Client: A tryptophan on a loop near the start of the target chain marks this site, which also takes in a strand and several phenylalanines. The target is a bacterial DUF4422 domain-containing protein, possibly just one domain of it, and the binder is a 74-residue minibinder.

Target sequence: MDGWDIITTPLNDVRRIGGFSNLKQHWDADEHLRLNDLRHMYDILCERHPDYKTDADAVLNGRTAAFCNMFIMRKEIFFEYNEWLFPLLDGFAMTTDFSKMDMQTTRAVGHLSERLLNIFIAHK

Starting binder: QSLLDFVRRRYGSRYRIIPIPEDDGLEIILRDENDRAVALIYETRDGVVVAQFPADSPEARRRFEARKRLIRSR

Folding the sequences together gives this model.
Amino acid sequence: MDGWDIITTPLNDVRRIGGFSNLKQHWDADEHLRLNDLRHMYDILCERHPDYKTDADAVLNGRTAAFCNMFIMRKEIFFEYNEWLFPLLDGFAMTTDFSKMDMQTTRAVGHLSERLLNIFIAHK
Amino acid sequence: QSLLDFVRRRYGSRYRIIPIPEDDGLEIILRDENDRAVALIYETRDGVVVAQFPADSPEARRRFEARKRLIRSR
């Protein structure tokens, strides 16, 4: 524990839970989510933070993730994560159709932030 | 920079920010326009932060409380 920066929930394996090959397929299978939203956020992430591309690919093409968006962080890391995260989510929201952004956008943003947390951790 | 100041700056335009002082730290609740808890955040005196998003279920509160106990018992 003395060297830790981030603690999350235990990892889940989407193949064991639902037979999915990877996190992208798991996302695509949810009737309330759109693959285009995931692709859109990925494009924003890679444009703004090209050094995250390898980690994004590894996580999204991988089988495991920490879901539930619950974590323990040192305060300095919490600030860094949120300063990294929110411009990405804002960029997603600004480039998405505003007429459809009420409940559906809130739902997508939460799910995107779960994947973004895993990518942030992988990059650290 | 304090956690409360950071949370108000980052989240204050979208959510109501409710600080709850505790003996061992500070809990902060974010609520939306429908009074639904969208986040629970807790900081210990030595700068360890627990966060839970979303936060509007009894299960989320139970998990959050368990994590608070874990970081306080150290």

Consultant: All the structures and shifts in binding here are computed, with no measurement to confirm them.

Client: The first variant has the binder mutations V49A and Q52F. Val49 pairs with the backbone of target Met73 and touches target Lys75 and Phe78, while Gln52 rests on target Met70.

Consultant: Predicted affinity is higher, making this the current lead. The binder strand slips by one residue, so Val48, Val50 and Phe52 pair with target Met73, Phe71 and Asn69. Ala49 makes little contact, while Phe52 settles among target Phe71, Phe78, Tyr81, Leu85 and Phe86. Filling that hydrophobic patch probably helps, though neither mutation is tested alone.

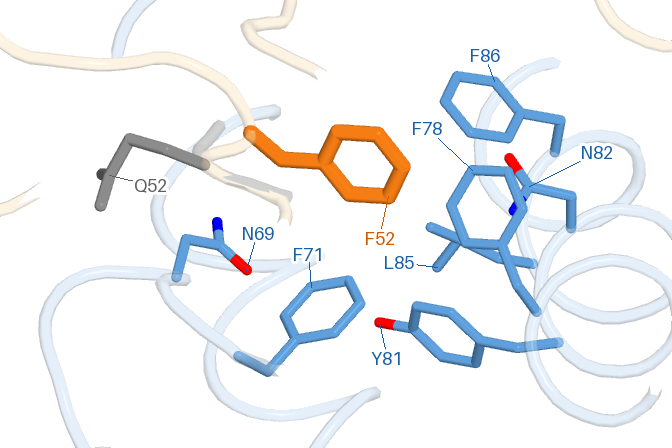
Q52F is shown near target Phe71, Phe78 and Phe86, with the old binder laid onto the new pose, the old side chain gray, the new one orange and target residues blue. These views use one predicted model apiece and draw its polar contacts as dashes; the text goes by what most predictions agree on, which may be fewer bonds.

Client: What about F6P with I71V? Binder Phe6 lies against target Phe78, Phe79, Asn82 and Glu83, and binder Ile71 against target Ile72.

Consultant: The pair is predicted to impair binding severely. Val71 keeps its contact, but Pro6 reaches only target Phe79. Proline likely gives up the ring's coverage and strains the binder's first helix.

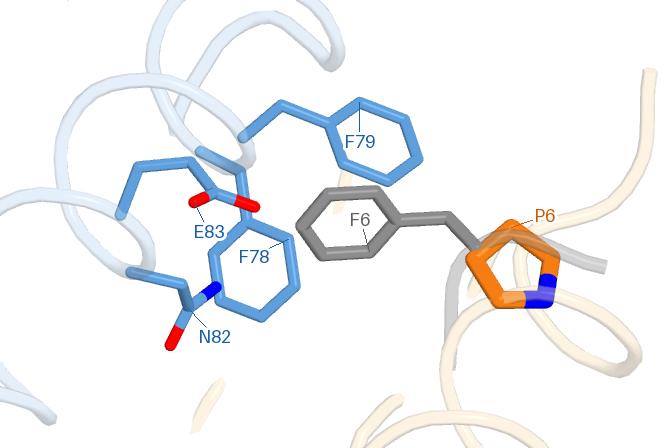
F6P is shown with target Phe78, Phe79, Asn82 and Glu83.

Client: And E43D with V50Y? Binder Glu43 forms a salt bridge with target Lys75, and binder Val50 touches target Phe71 and Phe78.

Consultant: Predicted affinity is much lower. Those contacts persist, but binder Phe52 loses target Phe71, Phe78 and Leu85. The bulky tyrosine may crowd its neighbour out of the patch.

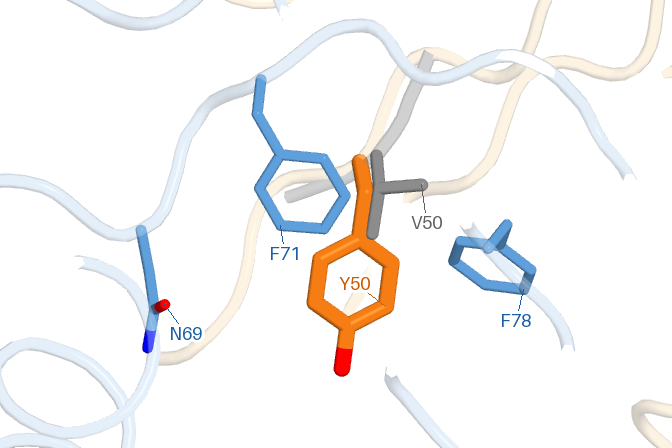
V50Y appears beside target Asn69, Phe71 and Phe78.

Client: How does F6L fare alone, replacing the ring that spans the target helix from Phe78 to Glu83?

Consultant: It is predicted to impair binding. Leu6 misses target Glu83, and binder Phe52 loses target Phe78 and Leu85. Leucine seems an incomplete substitute for a broad, flat ring.

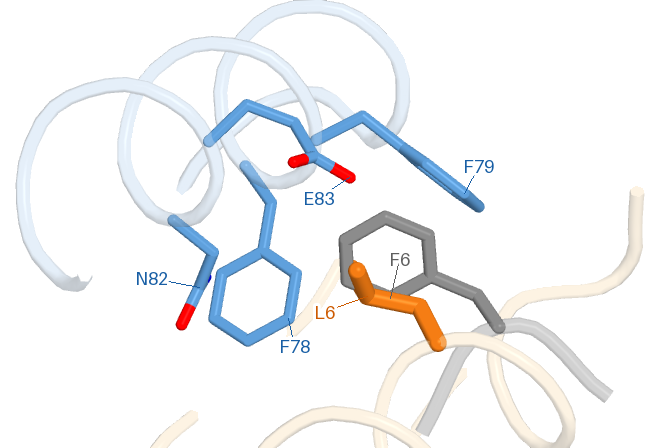
F6L is drawn with target Phe78, Phe79, Asn82 and Glu83.

Client: Next come Y11F and F52M. Binder Tyr11 hydrogen-bonds to target Asn82 and touches target Phe86, and binder Phe52 occupies the hydrophobic patch.

Consultant: Together they are predicted to improve binding, and both enter the current lead. Phe11 still touches both partners, and Met52 retains target Asn69, Phe71 and Phe86. Binder Phe53 gains target Phe86 and Phe98, while binder Glu33 hydrogen-bonds to target Ser99. Flexible methionine may let the adjacent loop settle, but the credit cannot be divided.

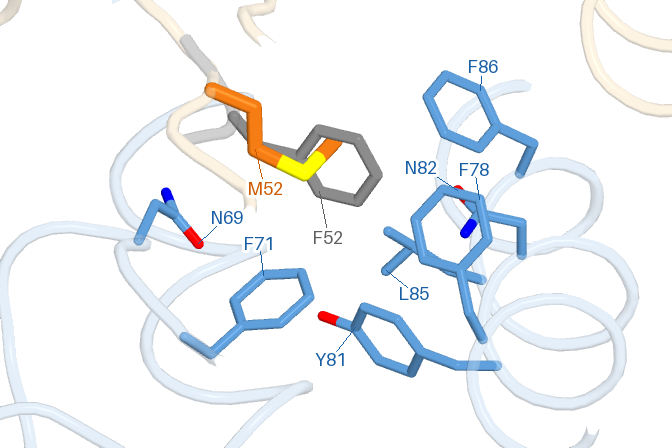
F52M is shown among target Asn69, Phe71, Phe78 and Phe86.

Client: What of A49S with R67K? Binder Ala49 only grazes target Phe71 and Ile72, and binder Arg67 grazes target Thr8, Thr9, Met70 and Ile72.

Consultant: Predicted affinity is lower. Ser49 stays marginal and Lys67 rests on target Met70, while binder Phe53 loses target Val109 and binder Leu70 loses target Ile72. These indirect losses might account for it.

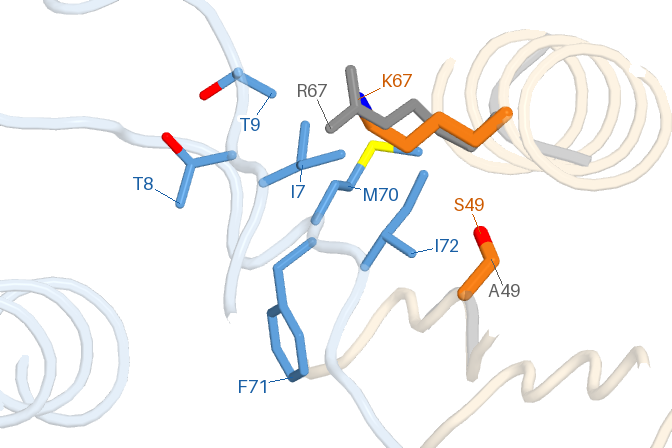
R67K and A49S appear with target Thr9, Met70, Phe71 and Ile72.

Client: And A60S with I71Q? Binder Ala60 skims target Met70, and binder Ile71 sits on target Ile72.

Consultant: This variant is predicted to impair binding. Both contacts remain, but binder Glu33 loses target Ser99 and binder Phe53 loses target Phe98. Polar glutamine is plausibly a poorer partner for an isoleucine.

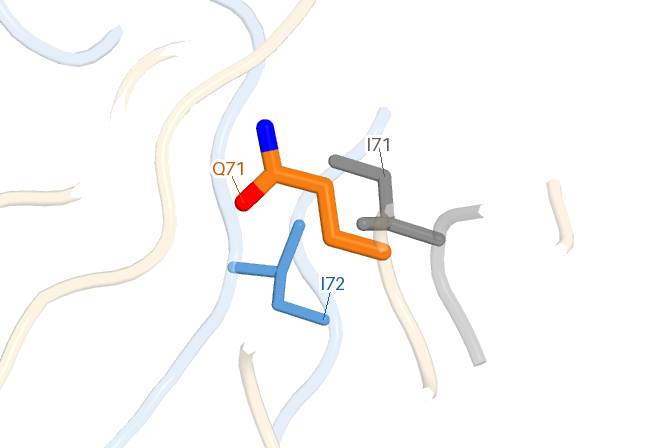
I71Q is shown beside target Ile72.

Client: What does G47T do? Binder Gly47 scarcely reaches target Trp4, Met73 and Arg74.

Consultant: Predicted affinity is higher, so it joins the current lead. Thr47 lies against target Trp4, binder Asp46 pairs with the backbone of target Lys75, and binder Arg67 gains target Met70. Threonine favors strands, so it may steady the pairing while giving the tryptophan a surface to meet.

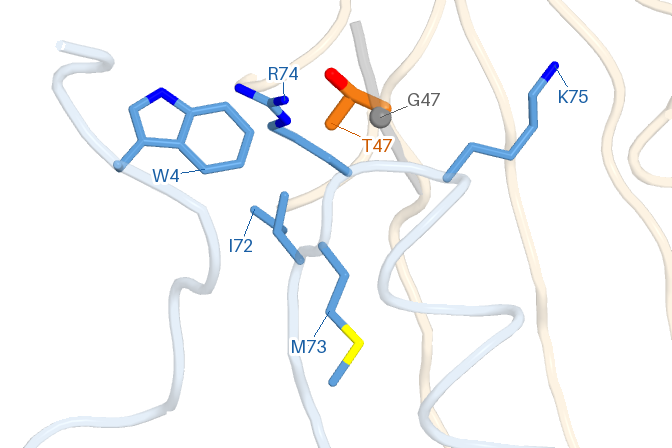
G47T is drawn with target Trp4, Met73, Arg74 and Lys75.

Client: Now take Y15H with V50I. Binder Tyr15 brushes target Phe98, and binder Val50 sits against target Phe71 and Phe78.

Consultant: Predicted affinity is far lower. Ile50 keeps the same partners, His15 has no stable target contact, and binder Arg14 loses its salt bridge to target Asp90. Either a disturbed loop or crowding at binder position 50 could be responsible.

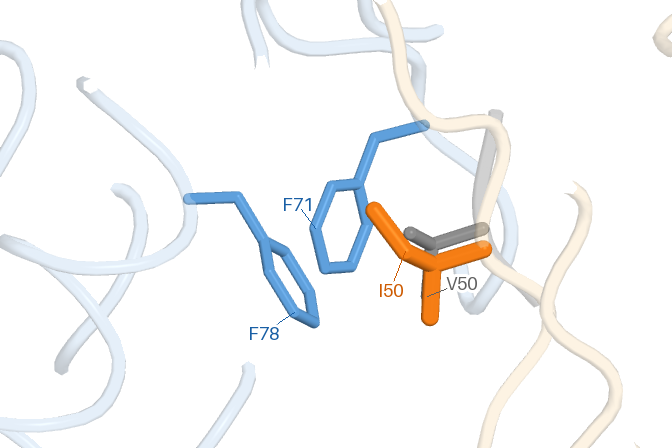
V50I appears with target Phe71 and Phe78.

Client: How about F6Y with F11W? Binder Phe6 touches target Phe78, Phe79, Asn82 and Glu83, and binder Phe11 touches target Asn82 and Phe86.

Consultant: They are predicted to impair binding. Tyr6 hydrogen-bonds to target Glu83 but leaves target Phe78 and Asn82. Trp11 reaches target Phe78, which binder Ile41 loses, and binder Met52 loses target Phe86. The larger rings seem to displace existing packing.

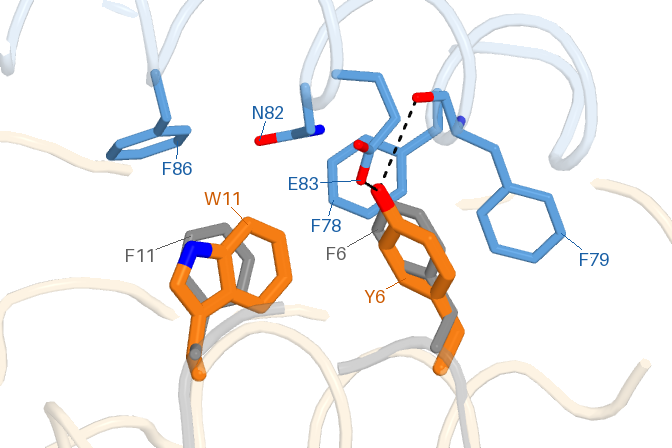
F6Y and F11W are shown with target Phe78, Phe79, Asn82, Glu83 and Phe86.

Client: And E43D with L70Y? Binder Glu43 bridges to target Lys75, while binder Leu70 just brushes target Ile72.

Consultant: Predicted affinity is much lower. Asp43 keeps the bridge and Tyr70 meets target Ile7 and Ile72, but binder Phe6, Arg10 and Phe11 lose target Phe78, Glu83 and Asn82, respectively. The binder's first helix may shift, through either mutation.

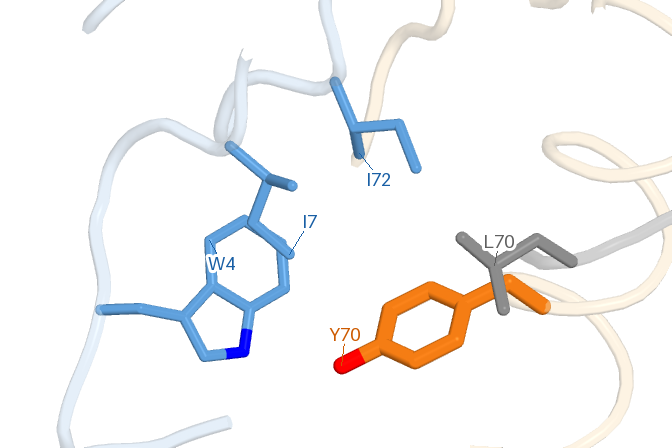
L70Y is drawn near target Trp4, Ile7 and Ile72.

Client: What about Y15F alone, where the binder's tyrosine lightly touches target Phe98?

Consultant: Removing the hydroxyl is predicted to impair binding greatly. Phe15 makes no lasting target contact, which hardly explains so large an effect. The hydroxyl may support the binder's own loop.

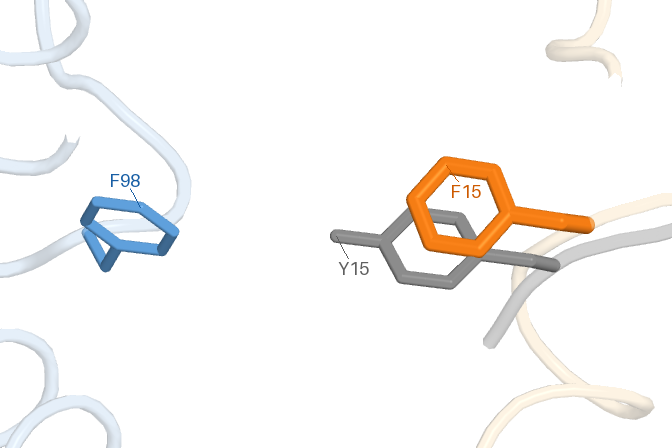
Y15F appears beside target Phe98.

Client: And R67I? In the current lead, binder Arg67 lies across target Met70 and Ile72.

Consultant: Here predicted affinity is far lower. Ile67 touches both, yet binder Arg14 loses target Asp90 and Thr96, and binder Phe11 loses target Asn82. The local contacts offer no explanation.

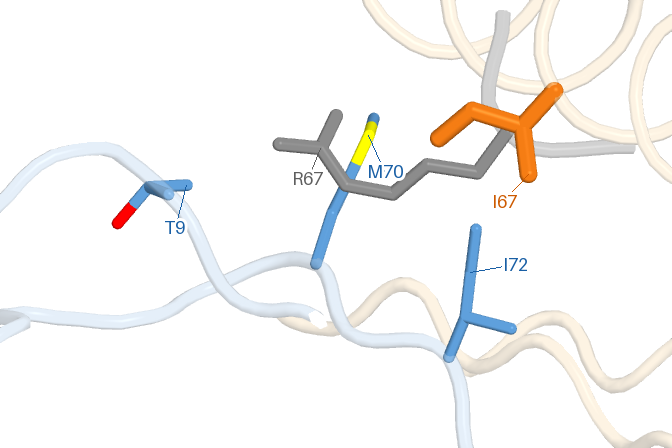
R67I is shown with target Thr9, Met70 and Ile72.

Client: Next are R14Q and A51P. Binder Arg14 bridges to target Asp90 and touches target Thr96, and binder Ala51 touches target Met70.

Consultant: They are predicted to impair binding severely, and the modelled complex is too uncertain to assign contacts. Proline could distort the pairing strand, and glutamine lacks the charge for a salt bridge.

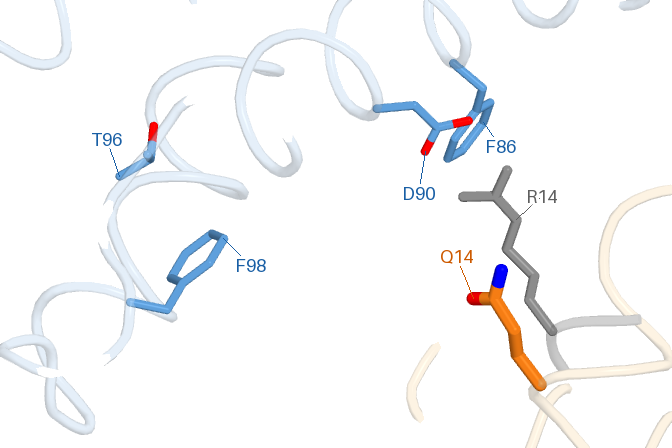
R14Q is drawn with target Phe86, Asp90, Thr96 and Phe98.

Client: What of R14P with R63K? The first replaces that same partner of target Asp90, and binder Arg63 rests on target Met70.

Consultant: Predicted affinity is much lower. Lys63 keeps its contact, but Pro14 has no stable partner, and binder Arg10 switches from target Glu83 to Asp90. Binder Phe6 loses target Phe78 and Glu83, suggesting that its helix moves.

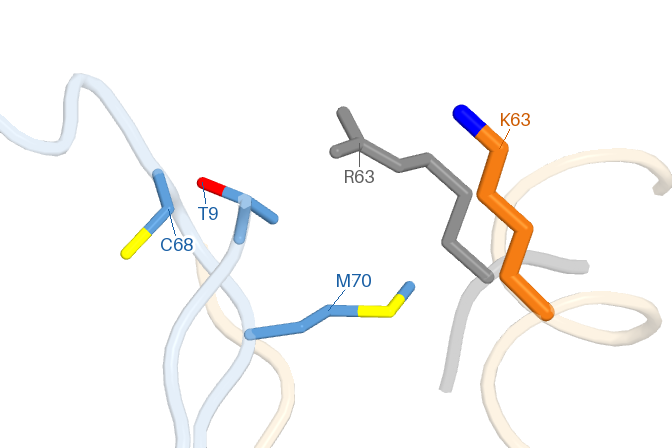
R63K appears near target Thr9, Cys68 and Met70.

Client: And Q1E with T47V? Binder Gln1 touches target Phe79, and binder Thr47 touches target Trp4.

Consultant: Predicted affinity is essentially unchanged, so the current lead stays. Glu1 only skims target Lys75 and Phe79, while Val47 still meets the tryptophan. Branched shape may matter more there than the hydroxyl.

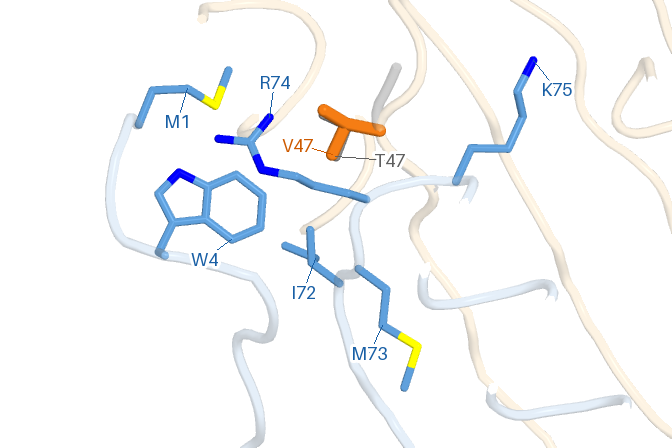
T47V is shown with target Trp4, Met73, Arg74 and Lys75.

Client: How does F6L fare in this current lead, where binder Phe6 still touches target Phe78, Phe79, Asn82 and Glu83?

Consultant: Again it is predicted to impair binding. Leu6 misses target Glu83, and binder Arg14 loses target Asp90 and Thr96. The ring probably helps seat this side of the binder.

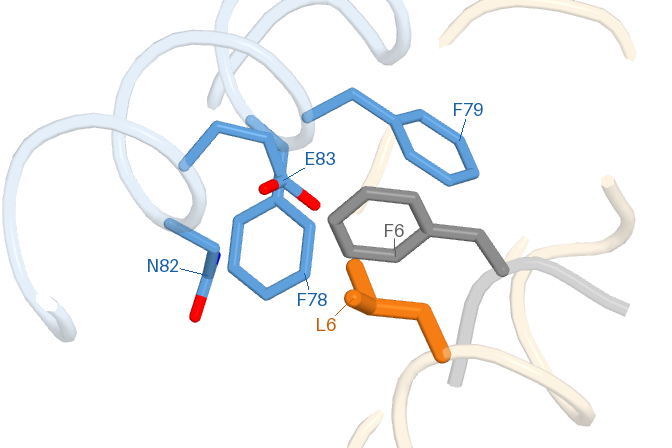
F6L appears against target Phe78, Phe79, Asn82 and Glu83.

Client: What about A51L with F53M? Binder Ala51 touches target Met70, and binder Phe53 nestles among target Phe86, Leu89, Val109, Gly110 and Ser113.

Consultant: Predicted affinity is far lower. Leu51 keeps its partner, but Met53 leaves that pocket and makes only a backbone hydrogen bond with target Asn69. Losing the ring's packing is a likely cause, though the leucine may contribute.

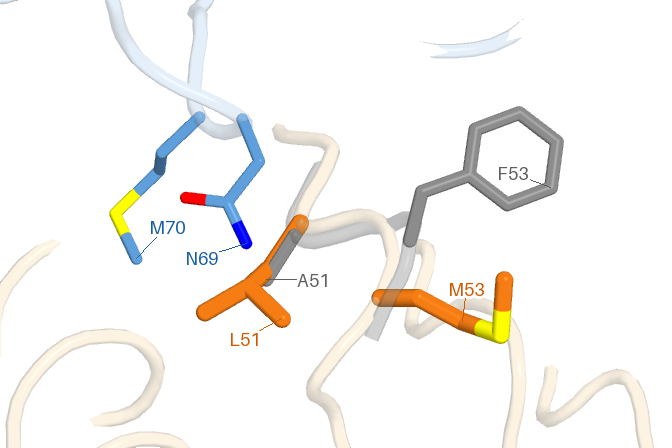
F53M and A51L are shown with target Asn69 and Met70, the old binder laid onto the new pose.

Client: Which design comes out best overall?

Consultant: The one carrying Y11F, G47T, V49A and Q52M, the last by way of phenylalanine. Its predicted affinity is far higher than the starting binder's, and its interface is modelled with confidence.

Final binder: QSLLDFVRRRFGSRYRIIPIPEDDGLEIILRDENDRAVALIYETRDTVAVAMFPADSPEARRRFEARKRLIRSR

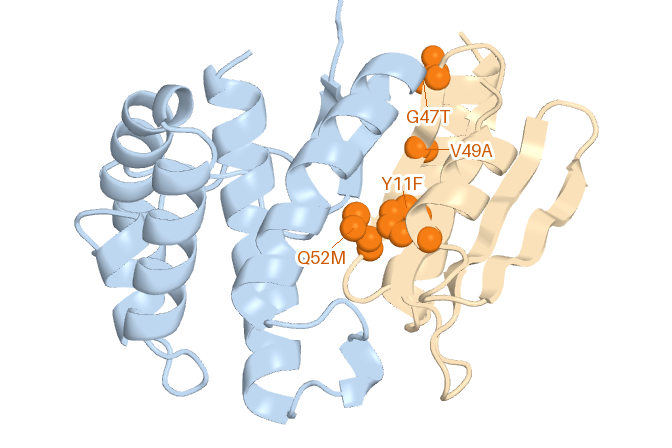
The whole final complex is shown with the target pale blue, the binder pale orange and side chains that differ from the start as orange spheres.

Client: So what does this target want from a binder?

Consultant: The predictions favor a binder strand whose residues 46, 48, 50 and 52 pair with the backbones of target Lys75, Met73, Phe71 and Asn69. Along it, they favor threonine or perhaps valine at 47 against target Trp4, compact Val50 and Ala51, and hydrophobic Met52, followed by Phe53 in the pocket beside target Phe86.

Elsewhere they favor binder Phe6 and Phe11 against the target's aromatic helix, and salt bridges from binder Arg10, Arg14 and Glu43 to target Glu83, Asp90 and Lys75. Binder Arg63, Arg67 and Ile71 cover target Met70 and Ile72.

Single mutations argue for keeping binder Phe6, Arg67 and Tyr15, although that tyrosine hardly meets the target. Less certainly, since these come in pairs, the predictions disfavor prolines at the interface, aspartate at binder position 43, glutamine at 71, and extra bulk at 11, 50, 51 or 70.